User: A glycine sits on a helix of my target, a Bacillota ABC transporter permease, leaving room where a side chain would normally be. What covers it?

Target sequence: MEKKILVDAAELTQLGIDLYNYIRMLDIGTKAKWHNEYLEANEIPCIAFKKESATVEKKNPNIKGGYEAEIPFVIYYRDEVKDTKATLNIVEPLNKLSDIFMKETDDEFPSLKLTNKKIEPVALEMTATPSDATGIENNKATFVASYRFIYRKKGDFE

Starting 67-residue minibinder: QSLLEQAIETARQYLDGEISEEEFERRLNALIDELESGNYEDEEERERLEDMIRFIKFFVREEKANQ

In silico complex, binder last:
């Protein structure tokens, strides 16, 4: 069995806090309220951030102690469905978030603030387009999109 | 030290095993209670801080479970 080397929980925790703080302040075309513990059935629009993976592997470790890593996460978005043929309207905040991430990445992260100064952001990107998580109930639906944050960690001797 | 900085330091102590899960929850709930009972002129900032502390409480428990 191949042994995997995992990123420390403290590093992941700080990165999750930094990512959530960045994302929650973005204008994605909605005034959705954040309900990260669970989505409210009756409060719409609402939105949640959830880290998708329990553990994160250190990739390509170097002799100086540096490595690469990626944090997969999802955004849940719940809103009213105005037209079943036009579900594009309900998922637009999730797609706009992808556009904002692409621009942030292309511009080399002028807005994302990371507490750990040894971490260099590499990419923020959508990894799965929005999909229906719940079906339509009472003219409401929950959609989910998948994203990831890719970074490089400088080693202690760099 | 701001309330958010206190929440982050408390989370570090919990992740490092310096305090119990019960003590972690108690301390973060106390910070939330302080925000809810205080007289804050900037309600948007108060709501942001409370949201961040609630996020930390949920997120850090998940991270601890992965240790």
């Amino acid at each position: 069995m191949e042994k995997k080397i995992l990123v420390d929980a403290a590093e992941l925790t700080q990165l999750g806090i930094d990512l959530y703080n960045y994302i929650r302040m973005l204008d994605i075309g909605t005034k959705a309220k954040w309900h990260n513990e669970y989505l409210e059935a009756n409060e719409i629009p609402c939105i949640a951030f959830k880290k998708e993976s329990a553990t994160v592997e250190k990739k390509n470790p170097n002799i100086k102690g540096g490595y690469e890593a990626e944090i997969p996460f999802v955004i849940y978005y719940r809103d009213e469905v105005k037209d079943t043929k036009a579900t594009l309207n309900i998922v637009e905040p999730l797609n706009k978030l992808s556009d904002i991430f692409m621009k942030e990445t292309d511009d080399e992260f002028p807005s994302l603030k990371l507490t750990n100064k040894k971490i260099e952001p590499v990419a923020l990107e959508m990894t799965a387009t929005p999909s229906d998580a719940t079906g339509i109930e009472n003219n409401k639906a929950t959609f989910v999109a998948s994203y990831r944050f890719i970074y490089r960690k400088k080693g202690d001797f760099e | 030290q701001s309330l958010l900085e206190q929440a982050i330091e408390t989370a570090r102590q919990y992740l490092d095993g310096e305090i119990s899960e019960e003590e972690f929850e108690r301390r973060l709930n106390a910070l939330i209670d302080e925000l809810e009972s205080g007289n804050y002129e900037d309600e948007e900032e108060r709501e942001r801080l409370e949201d961040m502390i609630r996020f930390i409480k949920f997120f850090v428990r998940e991270e601890k479970a992965n240790q």

Expert: That is the target's G16, covered by F55 and F59 from the binder's third helix. All structures and outcomes here come from prediction, not from laboratory measurement.

User: What happens with the binder edits L28M and F59V?

Expert: Computed binding goes down sharply. Position 28, on helix 2, has no steady target contact either way. F59 rests against the target's T13, G16 and K51, whereas valine reaches only I17, probably too short to fill that space. The pose shifts, and hydrogen bonds to the target's N21 and Y20 disappear.

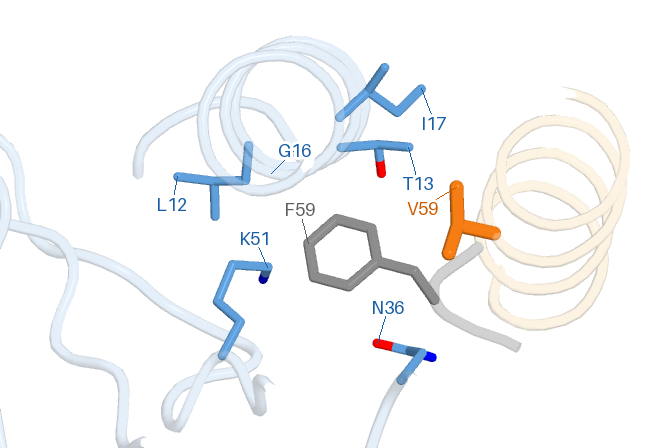
F59V near target T13, G16, I17 and K51, with the old side chain gray, the new one orange and target residues blue. In every panel, a dashed line is a polar contact in that particular model; the text counts only contacts that most of the models share.

User: How about F55Y with E62R?

Expert: Computed binding goes down steeply, and no reliable pose emerges. F55 had nestled among the target's G16, I17, Y20, N36 and F49, where a hydroxyl may fit poorly. Arginine also replaces E62's salt bridge to target K50 with a like charge, so either edit could be responsible.

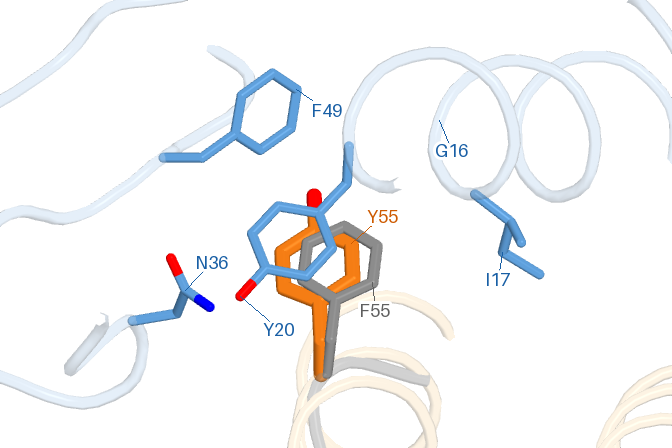
F55Y, overlaid on the earlier pose, near target G16, Y20 and F49.

User: And L15M with F59M?

Expert: Computed binding goes down. On helix 1, M15 extends leucine's contact with target T13 to A10 and Q14. M59 keeps T13 and K51 but trades G16 for I17, and a flexible chain may cover glycine less well than a flat ring.

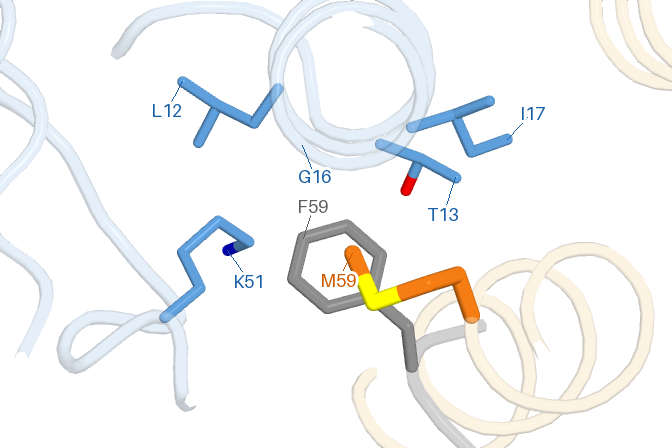
F59M near target T13, G16, I17 and K51.

User: What do L3I and R12F do?

Expert: They make computed binding go up, and this candidate becomes the running best. Both sit on helix 1, where neither original residue steadily touches the target. I3 stays away too, but F12 settles against target A10 and T13. That added nonpolar packing is the likelier cause, though it is not tested alone.

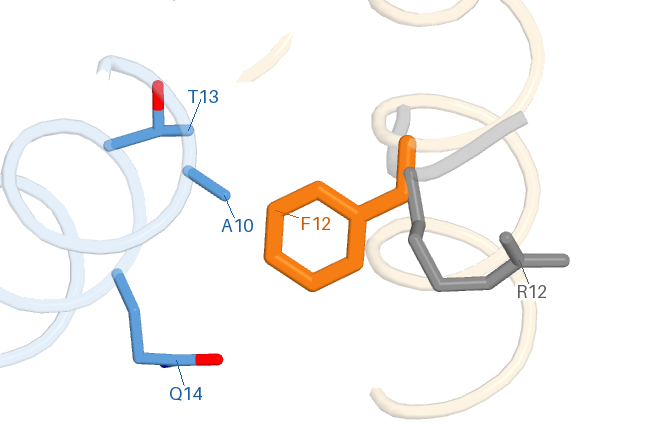
R12F near target A10, T13 and Q14.

User: Building on that, R48Y and E63V?

Expert: Computed binding goes up, so both edits carry forward. On helix 3, Y48 retains arginine's hydrogen bond to target N21 and its packing against R24 and M25, without putting a positive charge beside R24. V63 exchanges a salt bridge with target K51 for nonpolar contact with A9. The binder's L15 also gains A9, and its F59 gains F49.

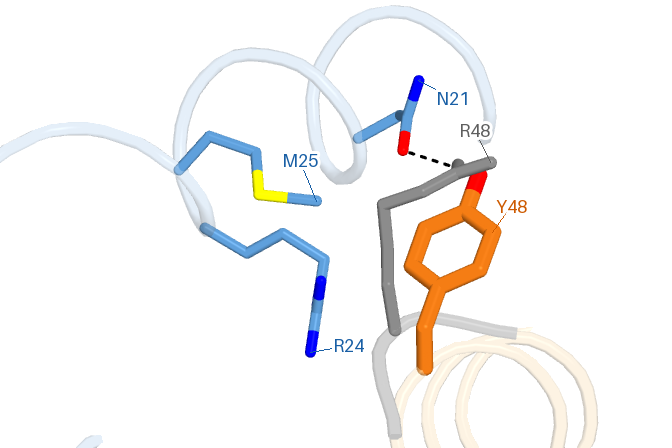
R48Y near target N21, R24 and M25.

User: What about L15V and F59T?

Expert: Here computed binding goes down a long way, with no dependable pose. Both side chains shrink, plausibly leaving gaps where L15 met target A9 and T13 and where F59 covered G16.

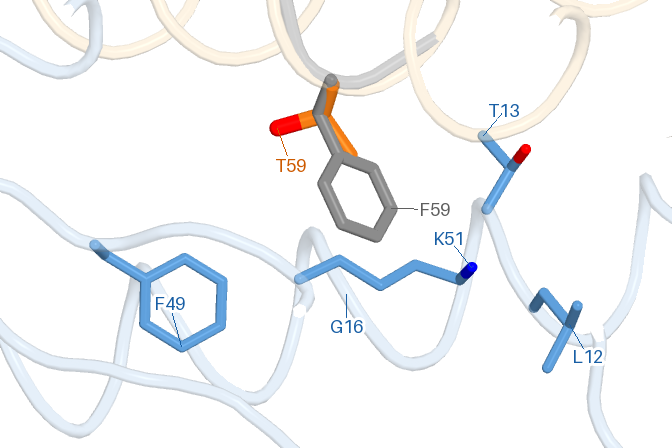
F59T, overlaid on the earlier pose, near target T13, G16, F49 and K51.

User: M52F together with V63Y?

Expert: Computed binding goes down heavily, and the binder's placement becomes uncertain. M52 had fitted against target Y20 and N21, and V63 against A9. Rigid rings may crowd either spot.

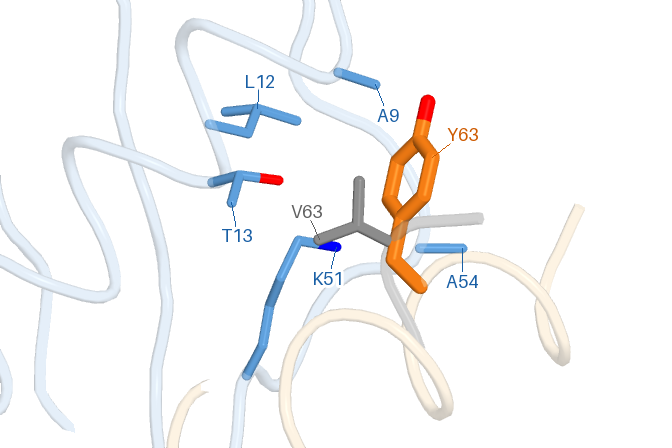
V63Y, overlaid on the earlier pose, near target A9, L12 and K51.

User: Suppose F55Y is paired with N66A?

Expert: Computed binding goes down sharply, without a trustworthy pose. Alanine trims N66, which touched the target's loop at A54 from the end of helix 3. Since Y55 now appears with different partners in poor candidates, suspicion falls on its hydroxyl.

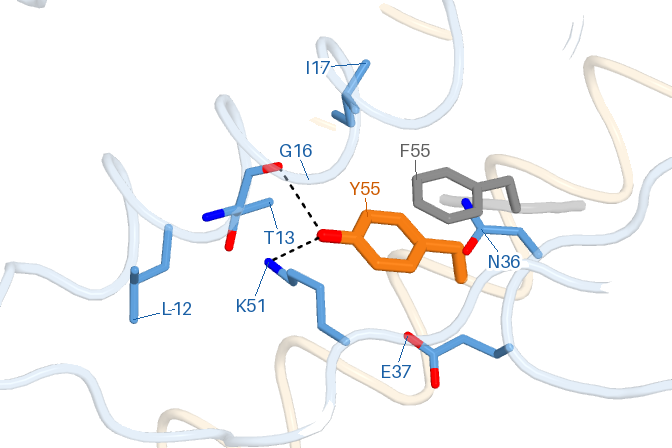
F55Y near target G16, I17 and N36.

User: And L15V with F55Y?

Expert: By a wide margin, computed binding goes down. Y55 keeps phenylalanine's neighbours and even hydrogen-bonds to the target's G16 backbone. However, V15 loses target T13, while the binder's F58 leaves E37 and its F59 leaves F49. The binder's E62 also nears the like-charged E37. A new hydrogen bond apparently cannot offset the disturbed surroundings.

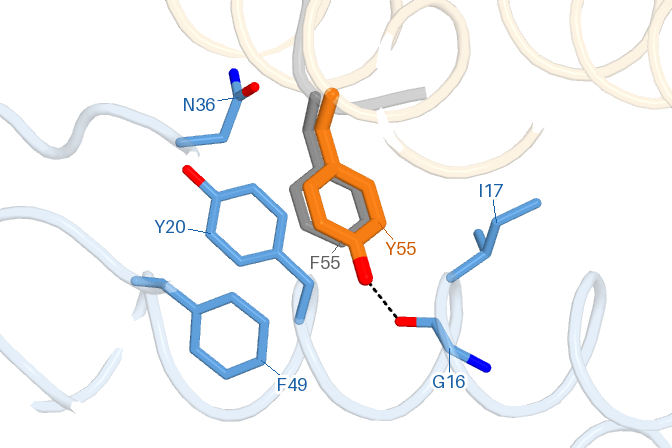
F55Y near target G16, I17, Y20, N36 and F49.

User: How do M52Q and N66S fare?

Expert: Computed binding goes down greatly. Q52 only grazes target Y20 and N21, where methionine sat snugly, suggesting that a polar amide suits this patch poorly. S66 exchanges contact with target A54 for a hydrogen bond to K51.

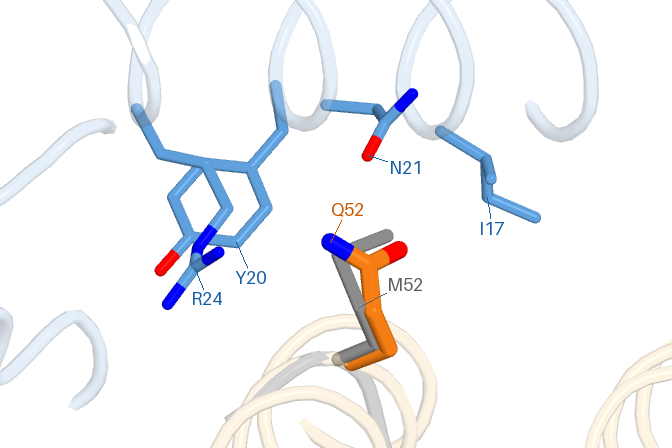
M52Q near target I17, Y20, N21 and R24.

User: What comes of V60A and N66D?

Expert: Computed binding goes up, giving a new running best. Position 60, on helix 3, just brushes target T13 before and after. D66 keeps A54, forms a salt bridge with K51 and hydrogen-bonds to S53. Pairing with the lysine that E63 once engaged probably explains the gain, even as the binder's F12 loses T13.

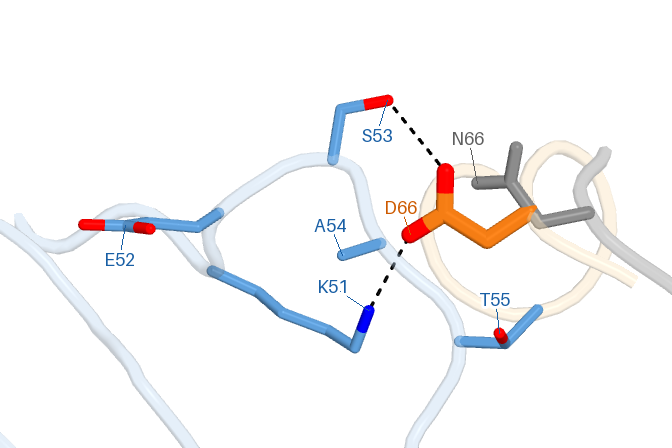
N66D near target K51, S53 and A54.

User: From there, L15F and V63Q?

Expert: Computed binding goes down steeply. F15 moves from target A9 to A10 while keeping T13, and Q63 abandons A9 and L12 for K51. The binder's D66 loses S53 and its F59 loses F49, suggesting that this end of the helix sits less well.

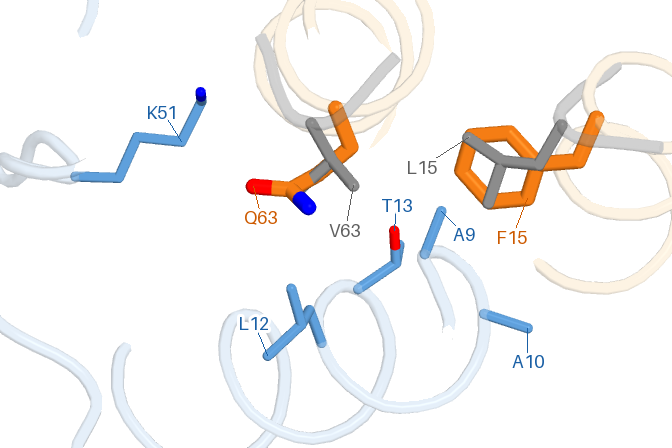
V63Q and L15F near target A9, A10, L12, T13 and K51.

User: What about F12E and F55R?

Expert: With those, computed binding goes down drastically, and no convincing pose remains. Charges replace the rings that lay against target A10 and over G16. Burying them in largely nonpolar surroundings would likely be costly.

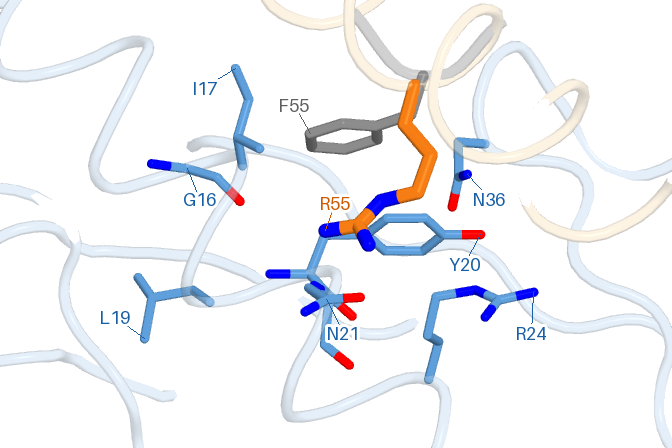
F55R, overlaid on the earlier pose, near target G16, Y20 and R24.

User: L15F alongside I56V?

Expert: Computed binding goes down. F15 keeps target A9 and T13 and adds A10, while the smaller V56 on helix 3 still touches I17. The contacts do not explain this decline.

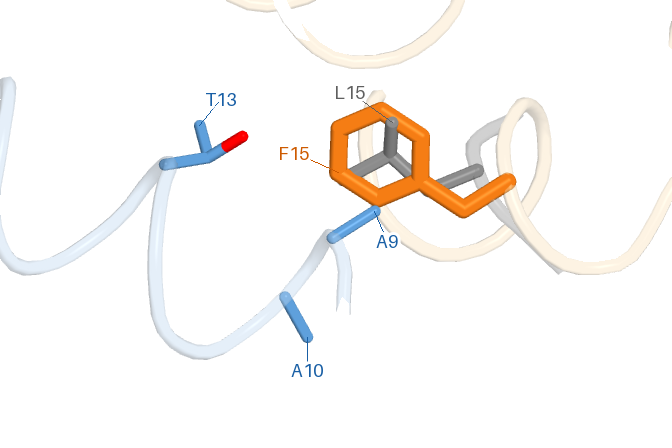
L15F near target A9, A10 and T13.

User: And F59Q with A60F?

Expert: Computed binding goes down sharply, leaving the pose unresolved. Glutamine puts a polar group where F59 lay against target G16 and F49, while F60 adds bulk near T13. Moving the ring one position along evidently does not replace it.

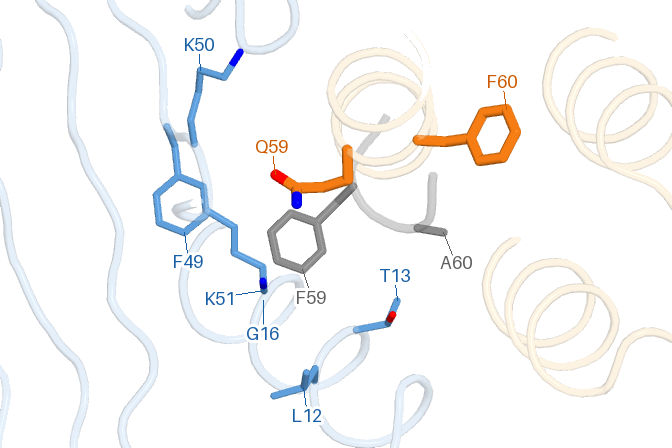
F59Q and A60F, overlaid on the earlier pose, near target T13, G16 and F49.

User: What do F55L and F59L give?

Expert: A large loss: computed binding goes down, with no credible pose. Leucine is still hydrophobic, so the surface around target G16 and F49 seems to need the size and flatness of rings.

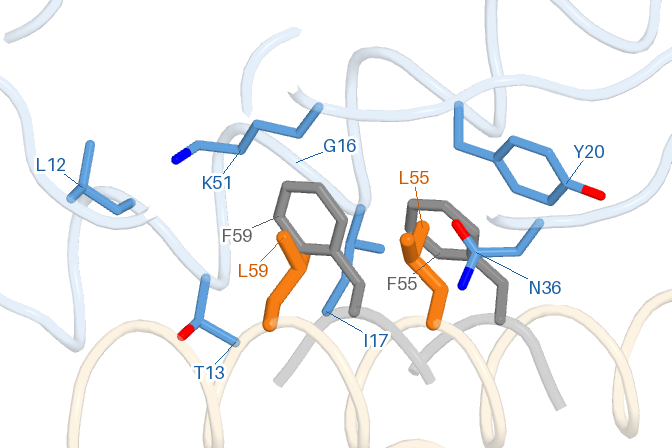
F55L and F59L near target T13, G16, I17 and Y20.

User: Which design is best overall, and what does this target want?

Expert: The V60A and N66D candidate, which also carries L3I, R12F, R48Y and E63V. Its predicted binding is far better than the start's, and its modelled interface is confident.

Final sequence: QSILEQAIETAFQYLDGEISEEEFERRLNALIDELESGNYEDEEEREYLEDMIRFIKFFAREVKADQ

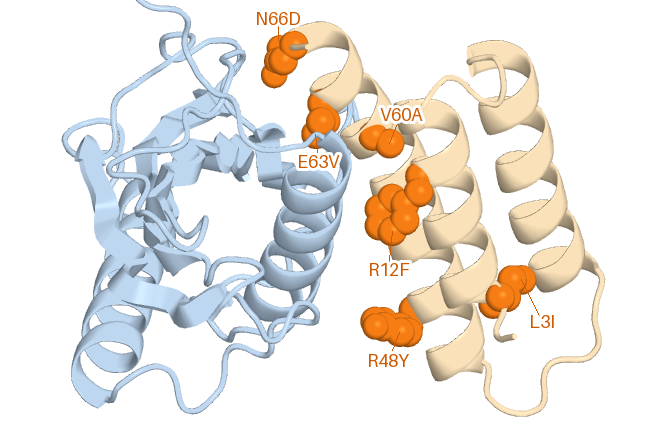
The final complex, with the target pale blue, the binder pale orange and side chains that differ from the start as orange spheres.

The predictions favor phenylalanines at binder positions 55 and 59, covering the target's G16 and F49. Around them, they favor medium-sized nonpolar side chains: L15 against A9 and T13, M52 against Y20 and N21, I56 against I17, and V63 against A9 and L12. F12 adds a ring against A10.

At the edges, they favor matched polar groups: the binder's Y48 bonding to N21, its D51 pairing with Y20 and R24, and its D66 meeting K51 and S53.

Because edits come in pairs, individual credit remains an inference. Still, the predictions argue against smaller, polar or charged replacements at 55 and 59, including tyrosine at 55, and against rings or amides at 52 and 63.